Target, FlgN protein from Pseudobutyrivibrio: MASLMDELLLTMDGETEQYEKLISLNGEKKDSIIHKKLDVLEAITAQEQAIADSLLELEKRRVKLLGSIATVMGHDGEQISVSWMIDNLSNQPVEQQQLINARGRLKEAASNVQVLNNQVQALLRQALEMVDFDIQLIKSIKQAPQTSNYGRDANTTGSVLSRSGFDAKQ

Starting nanobody: EVQLVESGGGVVQPGGSLRLSCVASRIISDVYVDAWYRQTPGNQRDWLATIIKDTLISYADSVKGRFTVSRDNAKNTVYLQMNSLRPEDTALYYCRDSFYDYWGQGTLVTVSS

In silico complex, binder last:
Amino acid sequence: MASLMDELLLTMDGETEQYEKLISLNGEKKDSIIHKKLDVLEAITAQEQAIADSLLELEKRRVKLLGSIATVMGHDGEQISVSWMIDNLSNQPVEQQQLINARGRLKEAASNVQVLNNQVQALLRQALEMVDFDIQLIKSIKQAPQTSNYGRDANTTGSVLSRSGFDAKQ
Amino acid sequence: EVQLVESGGGVVQPGGSLRLSCVASRIISDVYVDAWYRQTPGNQRDWLATIIKDTLISYADSVKGRFTVSRDNAKNTVYLQMNSLRPEDTALYYCRDSFYDYWGQGTLVTVSS
């Protein structure tokens, strides 16, 4: 298992596994948003951050492996890709097919994560819009002569609302 | 034959701000720009930030709190908002698509008086 090719394939399969873990959390994440289970949502977000950390380490490993492979193939200092390798391994069809298959699995997993993320973002935006509407309604009902407090507390109140309510949508 | 194109680099004073953008030169639905790196002469490319799903973001400790990454999924465009810039942030900044291992050509950021 010492070949650079074997290490690359293992790294790519590891990345696919991490994306599949993100996919598996999606149903519970949507449910926690819809039913306002904030403790569940917080726990899922922590798990997703751990998965993101693992993907980062695997990405760094893949970048190093591609650099080493580039050197062995006579392309020292070049930034090569898995797609480039596939195009340049026609004389090694077993290795070529292994890369094609690994890339296909990784592409499918990563694409599914993007689709599911778009759905979650739409749900979060809807939920935050409802919270903002409720806050504005409460302010109009109170009709507070507290505009001077607004000057003193405006950063705190506005910052908390802006930081928690609007930043998460990007 | 896809090229990632960074833009927004330039010269700023310490404490200043810049916003970098990165987009694929062609609109290809399966190319997802998801990371920022930077490079100083004679050194390897240093990872800065990665965005996975709009709410999953990781930052290098050296930029945490000063840099913010965001993504417009409809345009497949990734942004890097850089605030409180320091002279050590001077580098060539690259975006990356980790899926296909595409890199941009880089955009130069210089922080100097």

The site is mostly helical, taking in target residues around Y19, from E48 to L66 and from L106 to Q121, plus a loop at Q79 to S81. The nanobody is numbered sequentially, and its binding loops are CDR1, CDR2 and CDR3. All structures and outcomes here are computed rather than measured, so the predicted effects on binding may be mistaken. Each trial changes the baseline, meaning the best design so far.

Q: The binder's Y100, in CDR3, only grazes the target's S81 and K107. What does Y100R do?

A: It scores far below the baseline, and no reliable binding pose emerges. Arginine probably suffers from bringing positive charge close to the target's K107 and R103.

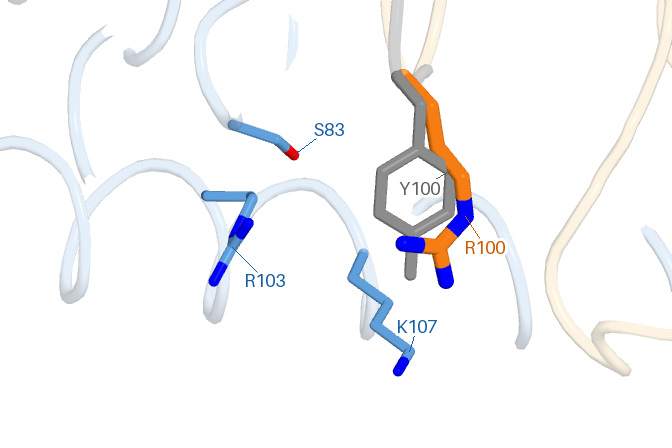
Y100R is overlaid on the earlier pose near the target's S83, R103 and K107, with old side chains gray, new ones orange and target residues blue. In every panel, a dashed line is a polar contact in that particular model; some don't hold up in repeat predictions, and the text doesn't count them.

Q: In CDR2, T50 brushes the target's L56 and E59. How does T50V fare?

A: It scores about level, so T50 stays. Valine makes no lasting contact, and the binder's F99 loses touch with the target's A110. The threonine hydroxyl seems to contribute little.

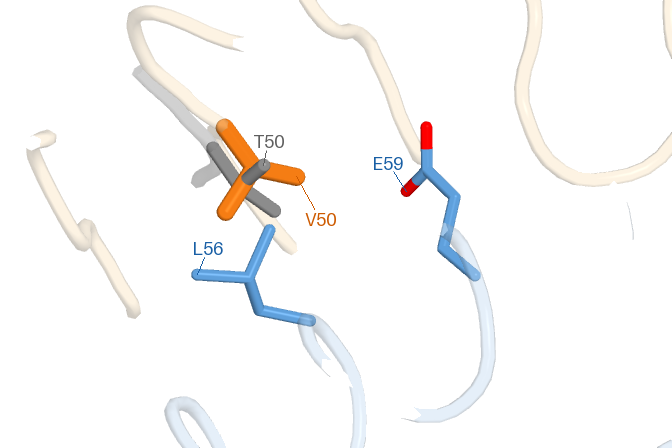
T50V is shown with the target's L56 and E59.

Q: In CDR1, Y32 rests against the target's Q114 and D34 has no stable contact, while K53 in CDR2 lies against the target's V113. What follows from Y32H, D34R and K53G together?

A: The trio outperforms the baseline in silico and is carried forward. H32 still meets the target's Q114, R34 finds no steady partner, and G53 just reaches the target's N117. The contacts neither explain the gain nor single out a change.

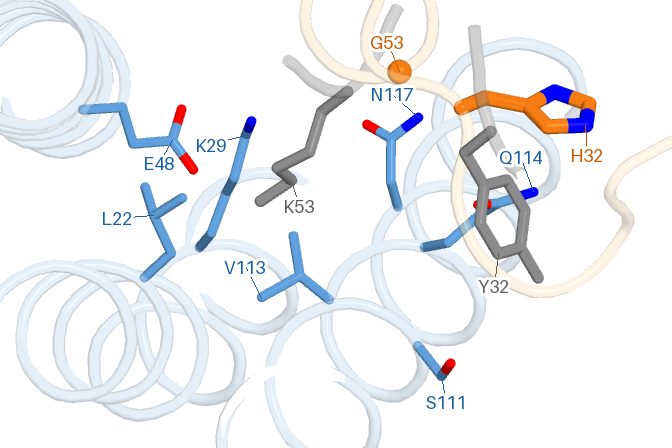
K53G and Y32H are shown near the target's V113, Q114 and N117.

Q: CDR1's D30 forms a salt bridge with the target's K107 and a backbone hydrogen bond to S111, and V31 skims the target's S111 and Q114. CDR3's R96 pairs with the target's E59, touches V63 and sits near the like-charged R62. What about D30E, V31R and R96Q?

A: This set falls far below the baseline, with no dependable pose. Glutamine cannot keep the salt bridge, and arginine may crowd position 31, but the effects are not separated.

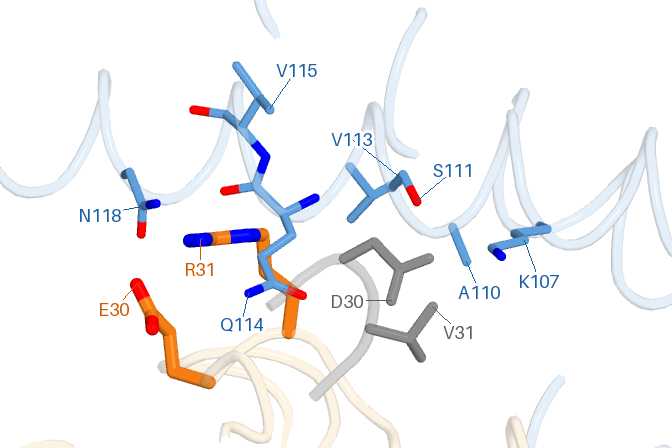
V31R and D30E are overlaid on the earlier pose near the target's K107, S111 and Q114.

Q: CDR3's F99 leans on the target's L106 and K107. What happens with the smaller side chain of F99V?

A: The variant scores above the baseline and replaces it. Valine keeps the K107 contact, while in CDR2, D54 gains a hydrogen bond to the target's N117 and L56 reaches the target's Q49. Less bulk may let the nanobody settle more closely elsewhere.

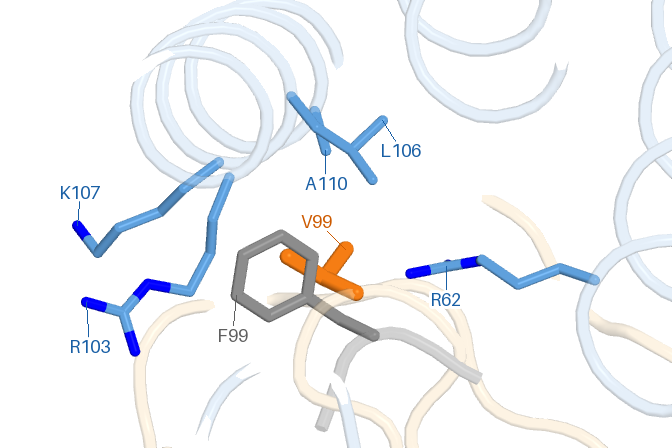
F99V is shown with the target's L106, K107 and A110.

Q: V33, in CDR1, sits against the target's Y19. How does V33H compare?

A: It outperforms the baseline in silico and is kept. Histidine hydrogen-bonds to the target's Y19 and lies against L55, so a compact polar ring appears to suit both neighbors. The binder's V31 also settles onto the target's A110 and S111, and its D54 onto Q121.

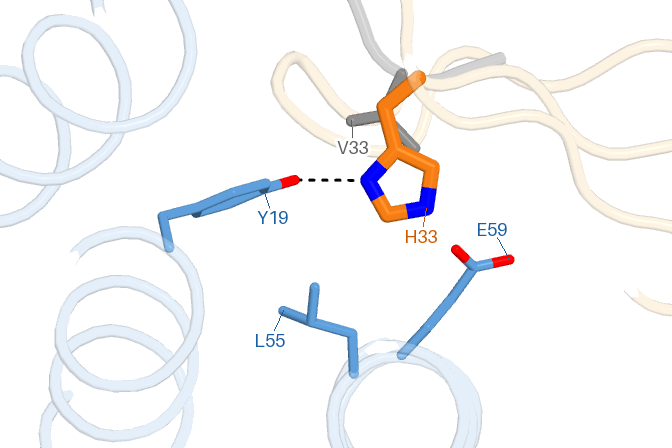
V33H is shown with the target's Y19, L55 and E59.

Q: CDR2's S58 hydrogen-bonds to the target's Q49. Does S58N make a difference?

A: Hardly any: it scores on a par with the baseline and is set aside. Asparagine keeps the bond and touches the target's L56, while contact with the target's L55 passes from the binder's H33 to I52. Either small polar residue seems adequate.

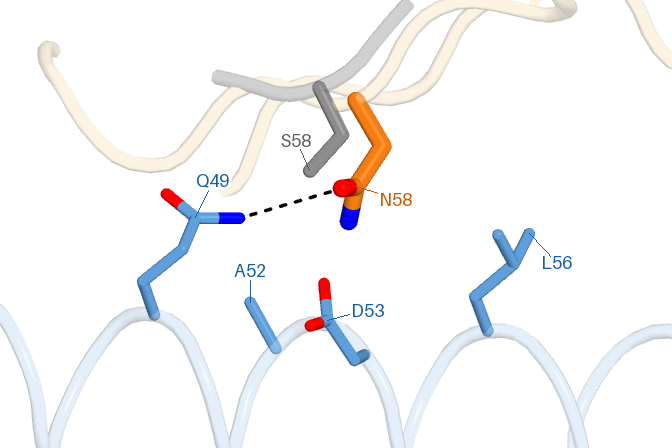
S58N is shown with the target's Q49, A52, D53 and L56.

Q: I57, in CDR2, has only a glancing contact with the target's Q49. What comes of I57V?

A: The two designs score about alike, and I57 remains. Valine touches Q49 just as lightly, suggesting that the missing carbon does little at the interface.

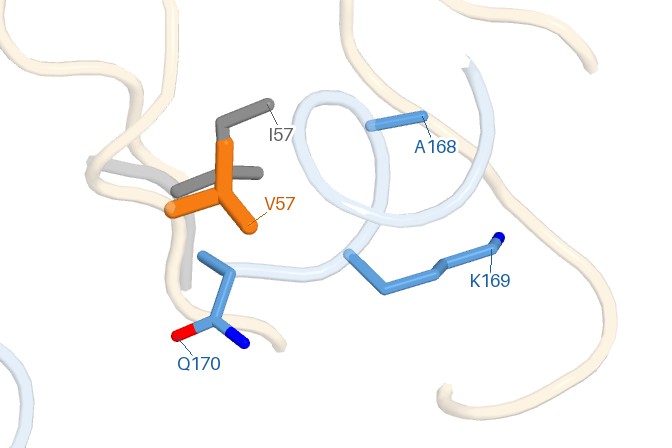
I57V is shown with the target's A168, K169 and Q170.

Q: CDR1's A35 grazes the target's E59, and CDR2's D54 bonds to the target's N117 and touches Q121. CDR3's D101 forms a salt bridge with the target's R62, contacts L66 and S81, and hydrogen-bonds to the V82 backbone. How do A35I, D54R and D101N fare?

A: They underperform badly in silico, leaving the pose uncertain. Losing the charge that pairs with R62 is one plausible cause, and the added bulk at 35 and 54 is another.

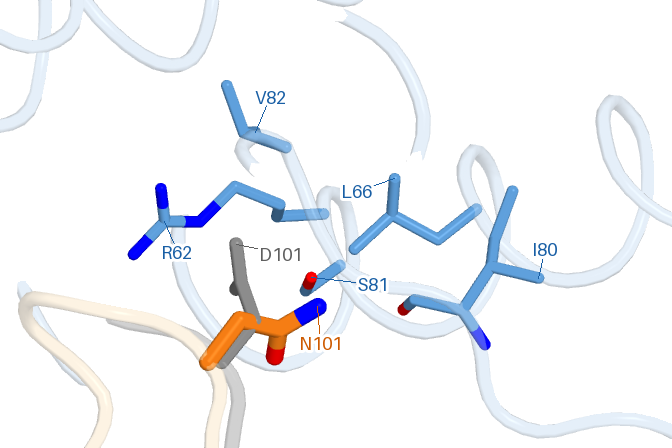
D101N is overlaid on the earlier pose near the target's R62, L66, S81 and V82.

Q: The binder's H32 touches the target's Q114, its D54 meets N117 and Q121, and its D101 pairs with R62. What is the result of H32T, D54W and D101L?

A: The design scores far below the baseline. T32 hydrogen-bonds to the target's Q114, W54 to N117 and N118, and L101 lies against E59, R62, V63 and L66. These gains may not repay the lost salt bridge, the binder's lost Y37 bond to the target's E59, and V31's withdrawal from the target's A110 and S111.

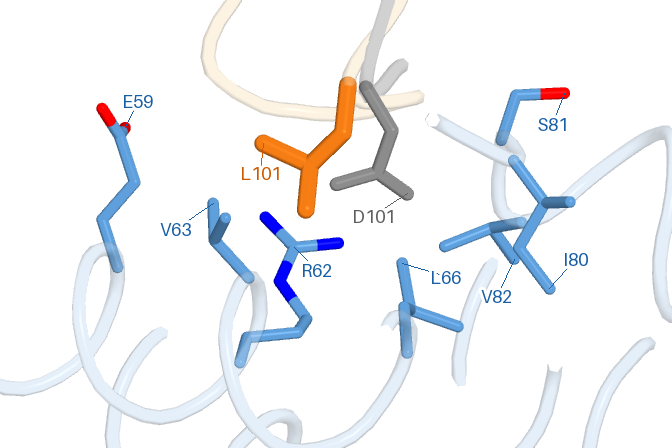
D101L is shown with the target's E59, R62, V63 and L66.

Q: CDR3's Y100 now rests on the target's K107. What does removing its hydroxyl with Y100F do?

A: It scores roughly even with the baseline, which stands. Phenylalanine makes the same contact. Taken with Y100R, this suggests that an uncharged ring suits the position and the hydroxyl is optional.

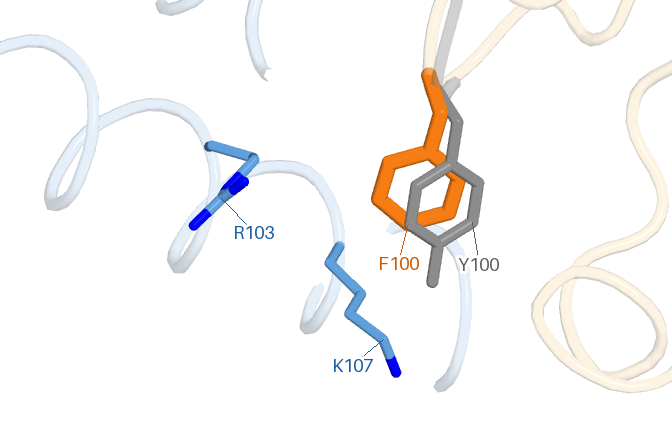
Y100F is shown with the target's R103 and K107.

Q: CDR3's R96 pairs with the target's E59 and touches V63, but lies near the target's positive R62. How does R96N fare?

A: It lands far below the baseline. Asparagine makes no persistent contact, and although the binder's H33 picks up a bond to the target's E59, it leaves L55, and the binder's V31 loses its contacts. Arginine's reach and salt bridge apparently outweigh any repulsion from R62.

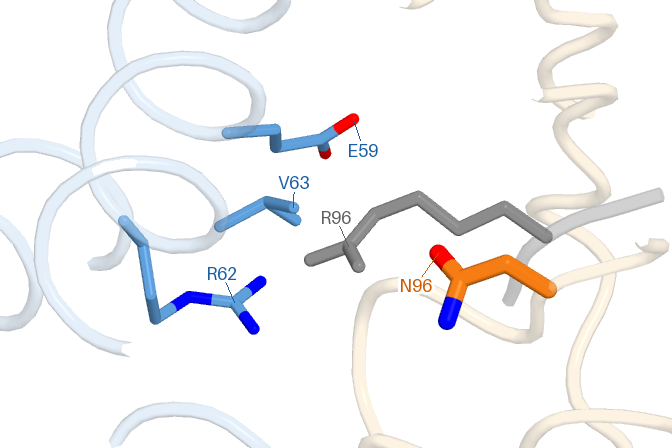
R96N is shown with the target's E59, R62 and V63.

Q: The binder's H33 engages the target's Y19 and L55, its G53 skims Q114 and N117, and its S58 bonds to Q49. What about H33Y, G53N and S58Y?

A: Together they underperform by a wide margin in silico. N53 touches the target's N117, and Y58 bonds to Q49 and D53, but Y33 trades Y19 and L55 for E59. The binder's V31 and H32 also lose contacts, so the larger residues may collectively unseat CDR1.

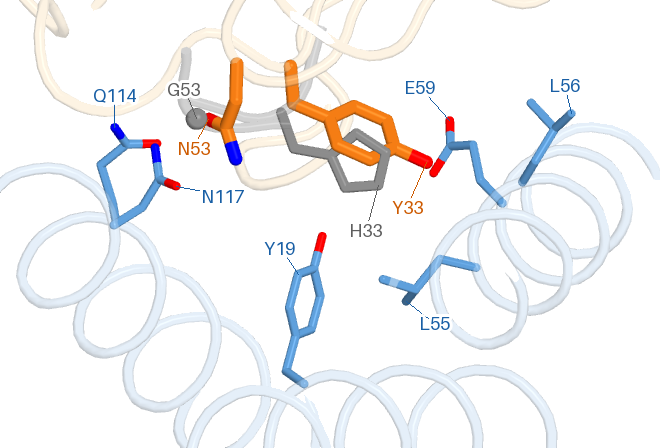
H33Y and G53N are shown near the target's Y19, L55, E59 and N117.

Q: CDR1's D30 makes a salt bridge with the target's K107. What happens with D30G?

A: The variant scores about the same and is not adopted. Glycine's backbone hydrogen-bonds to the target's Q114, while the binder's V31 slips off the target's S111. The salt bridge appears dispensable, or the new bond compensates.

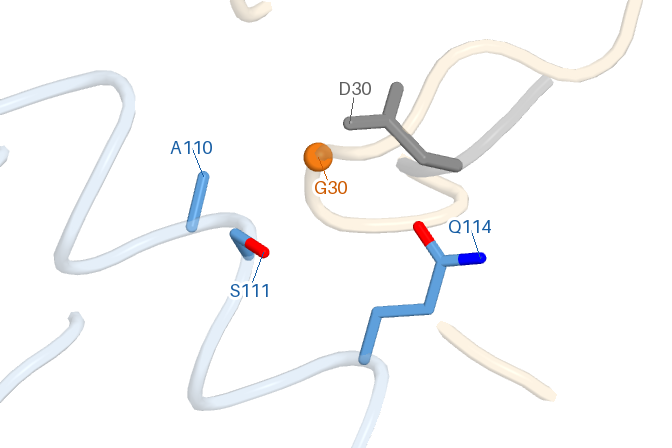
D30G is shown near the target's A110, S111 and Q114, with the old binder overlaid on the new pose.

Q: The binder's L56, in CDR2, nestles among the target's L22, E48, Q49 and A52. How does L56Y compare?

A: It scores far below the baseline. Tyrosine bonds to the target's D53 but gives up L22 and E48, and the binder's S58 loses its bond to the target's Q49. The ring probably fits poorly in the spot that leucine fills.

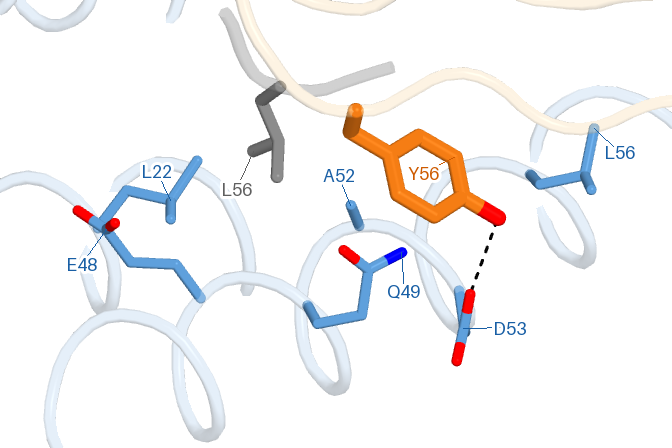
L56Y is shown with the target's L22, E48, Q49, A52 and D53.

Q: In CDR3, S98 hydrogen-bonds to the target's E59, V99 touches the target's A110, and both backbones bond to the target's R62, which also pairs with the binder's D101. What do S98R, V99L and D101P do?

A: They underperform heavily in silico, and no trustworthy pose results. Arginine adds positive charge near R62, while proline removes its partner and constrains the loop, though neither can be blamed individually.

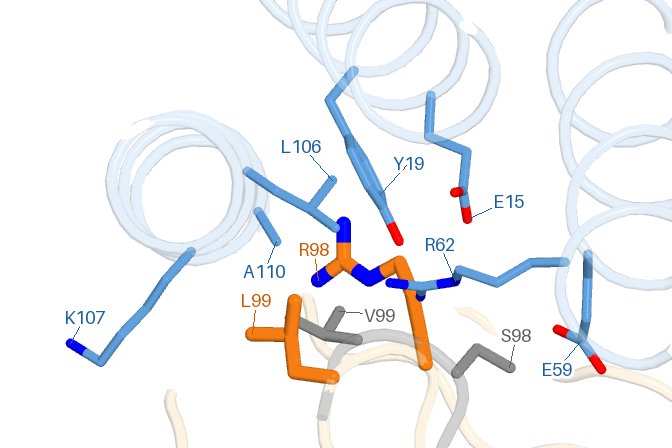
S98R and V99L are overlaid on the earlier pose near the target's E59, R62 and A110.

Q: The binder's I57 brushes the target's Q49, its V99 meets R62 and A110, and its D101 holds R62 and the loop around S81. How do I57M, V99L and D101G fare?

A: The combination scores far below the baseline. M57 stays peripheral and L99 adds the target's L106 and K107, but G101 only skims I80 and S81. The missing salt bridge is a likely contributor, and extra bulk at 99 may also count.

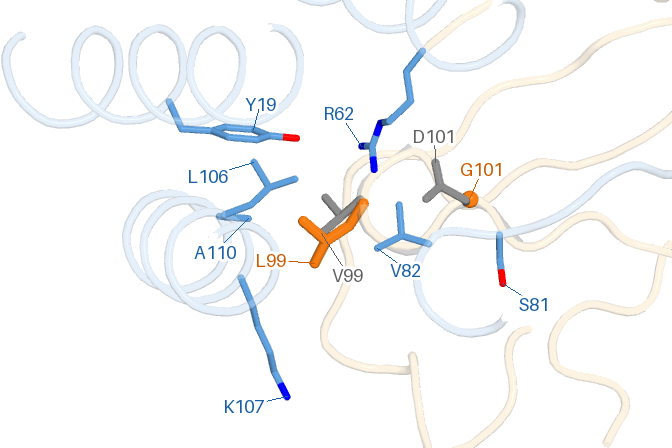
V99L and D101G are shown near the target's R62, S81, L106 and K107.

Q: The binder's H33 meets the target's Y19 and L55, its L56 sits among L22, E48, Q49 and A52, and its I57 grazes Q49. What follows from H33R, L56F and I57S?

A: This design ends up far below the baseline. R33 keeps the Y19 bond and forms salt bridges with the target's E15 and E59, but approaches the like-charged R62. F56 retains only the target's E48, and S57 has no stable contact. As with L56Y, a ring at 56 may fit badly, though the changes are not tested separately.

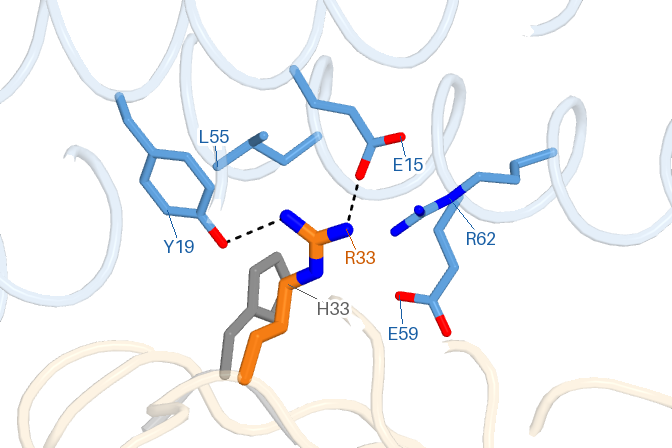
H33R is shown with the target's E15, Y19, L55, E59 and R62.

The best design carries Y32H, V33H, D34R, K53G and F99V, and scores far above the start, with a confidently predicted interface.

Final nanobody: EVQLVESGGGVVQPGGSLRLSCVASRIISDVHHRAWYRQTPGNQRDWLATIIGDTLISYADSVKGRFTVSRDNAKNTVYLQMNSLRPEDTALYYCRDSVYDYWGQGTLVTVSS

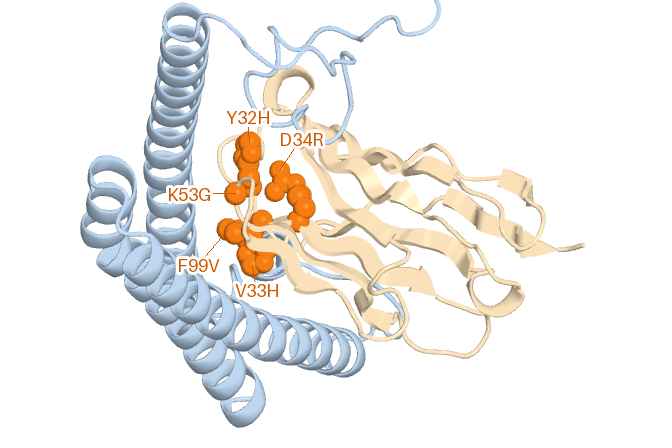
The final complex shows the target in pale blue and the binder in pale orange, with side chains that differ from the start as orange spheres.

The predictions favor a binder that complements the target's E59 and R62. That means a long positive side chain at binder position 96 and probably an aspartate at 101, although 101 is only ever changed alongside other positions. The binder's Y37 and S98 add hydrogen bonds to the target's E59, and its framework residues R45, W47 and W103 contact the target in the models but are never varied.

Around this center, the predictions favor histidine at 33 for the target's Y19 and L55, leucine at 56 for the patch by the target's L22, compact valine at 99 and an uncharged aromatic ring at 100. Positions 30, 50, 57 and 58 tolerate the small substitutes tried singly. The changes to avoid are a short neutral residue at 96, arginine at 100, tyrosine at 56 and, less certainly, any loss of the negative charge at 101.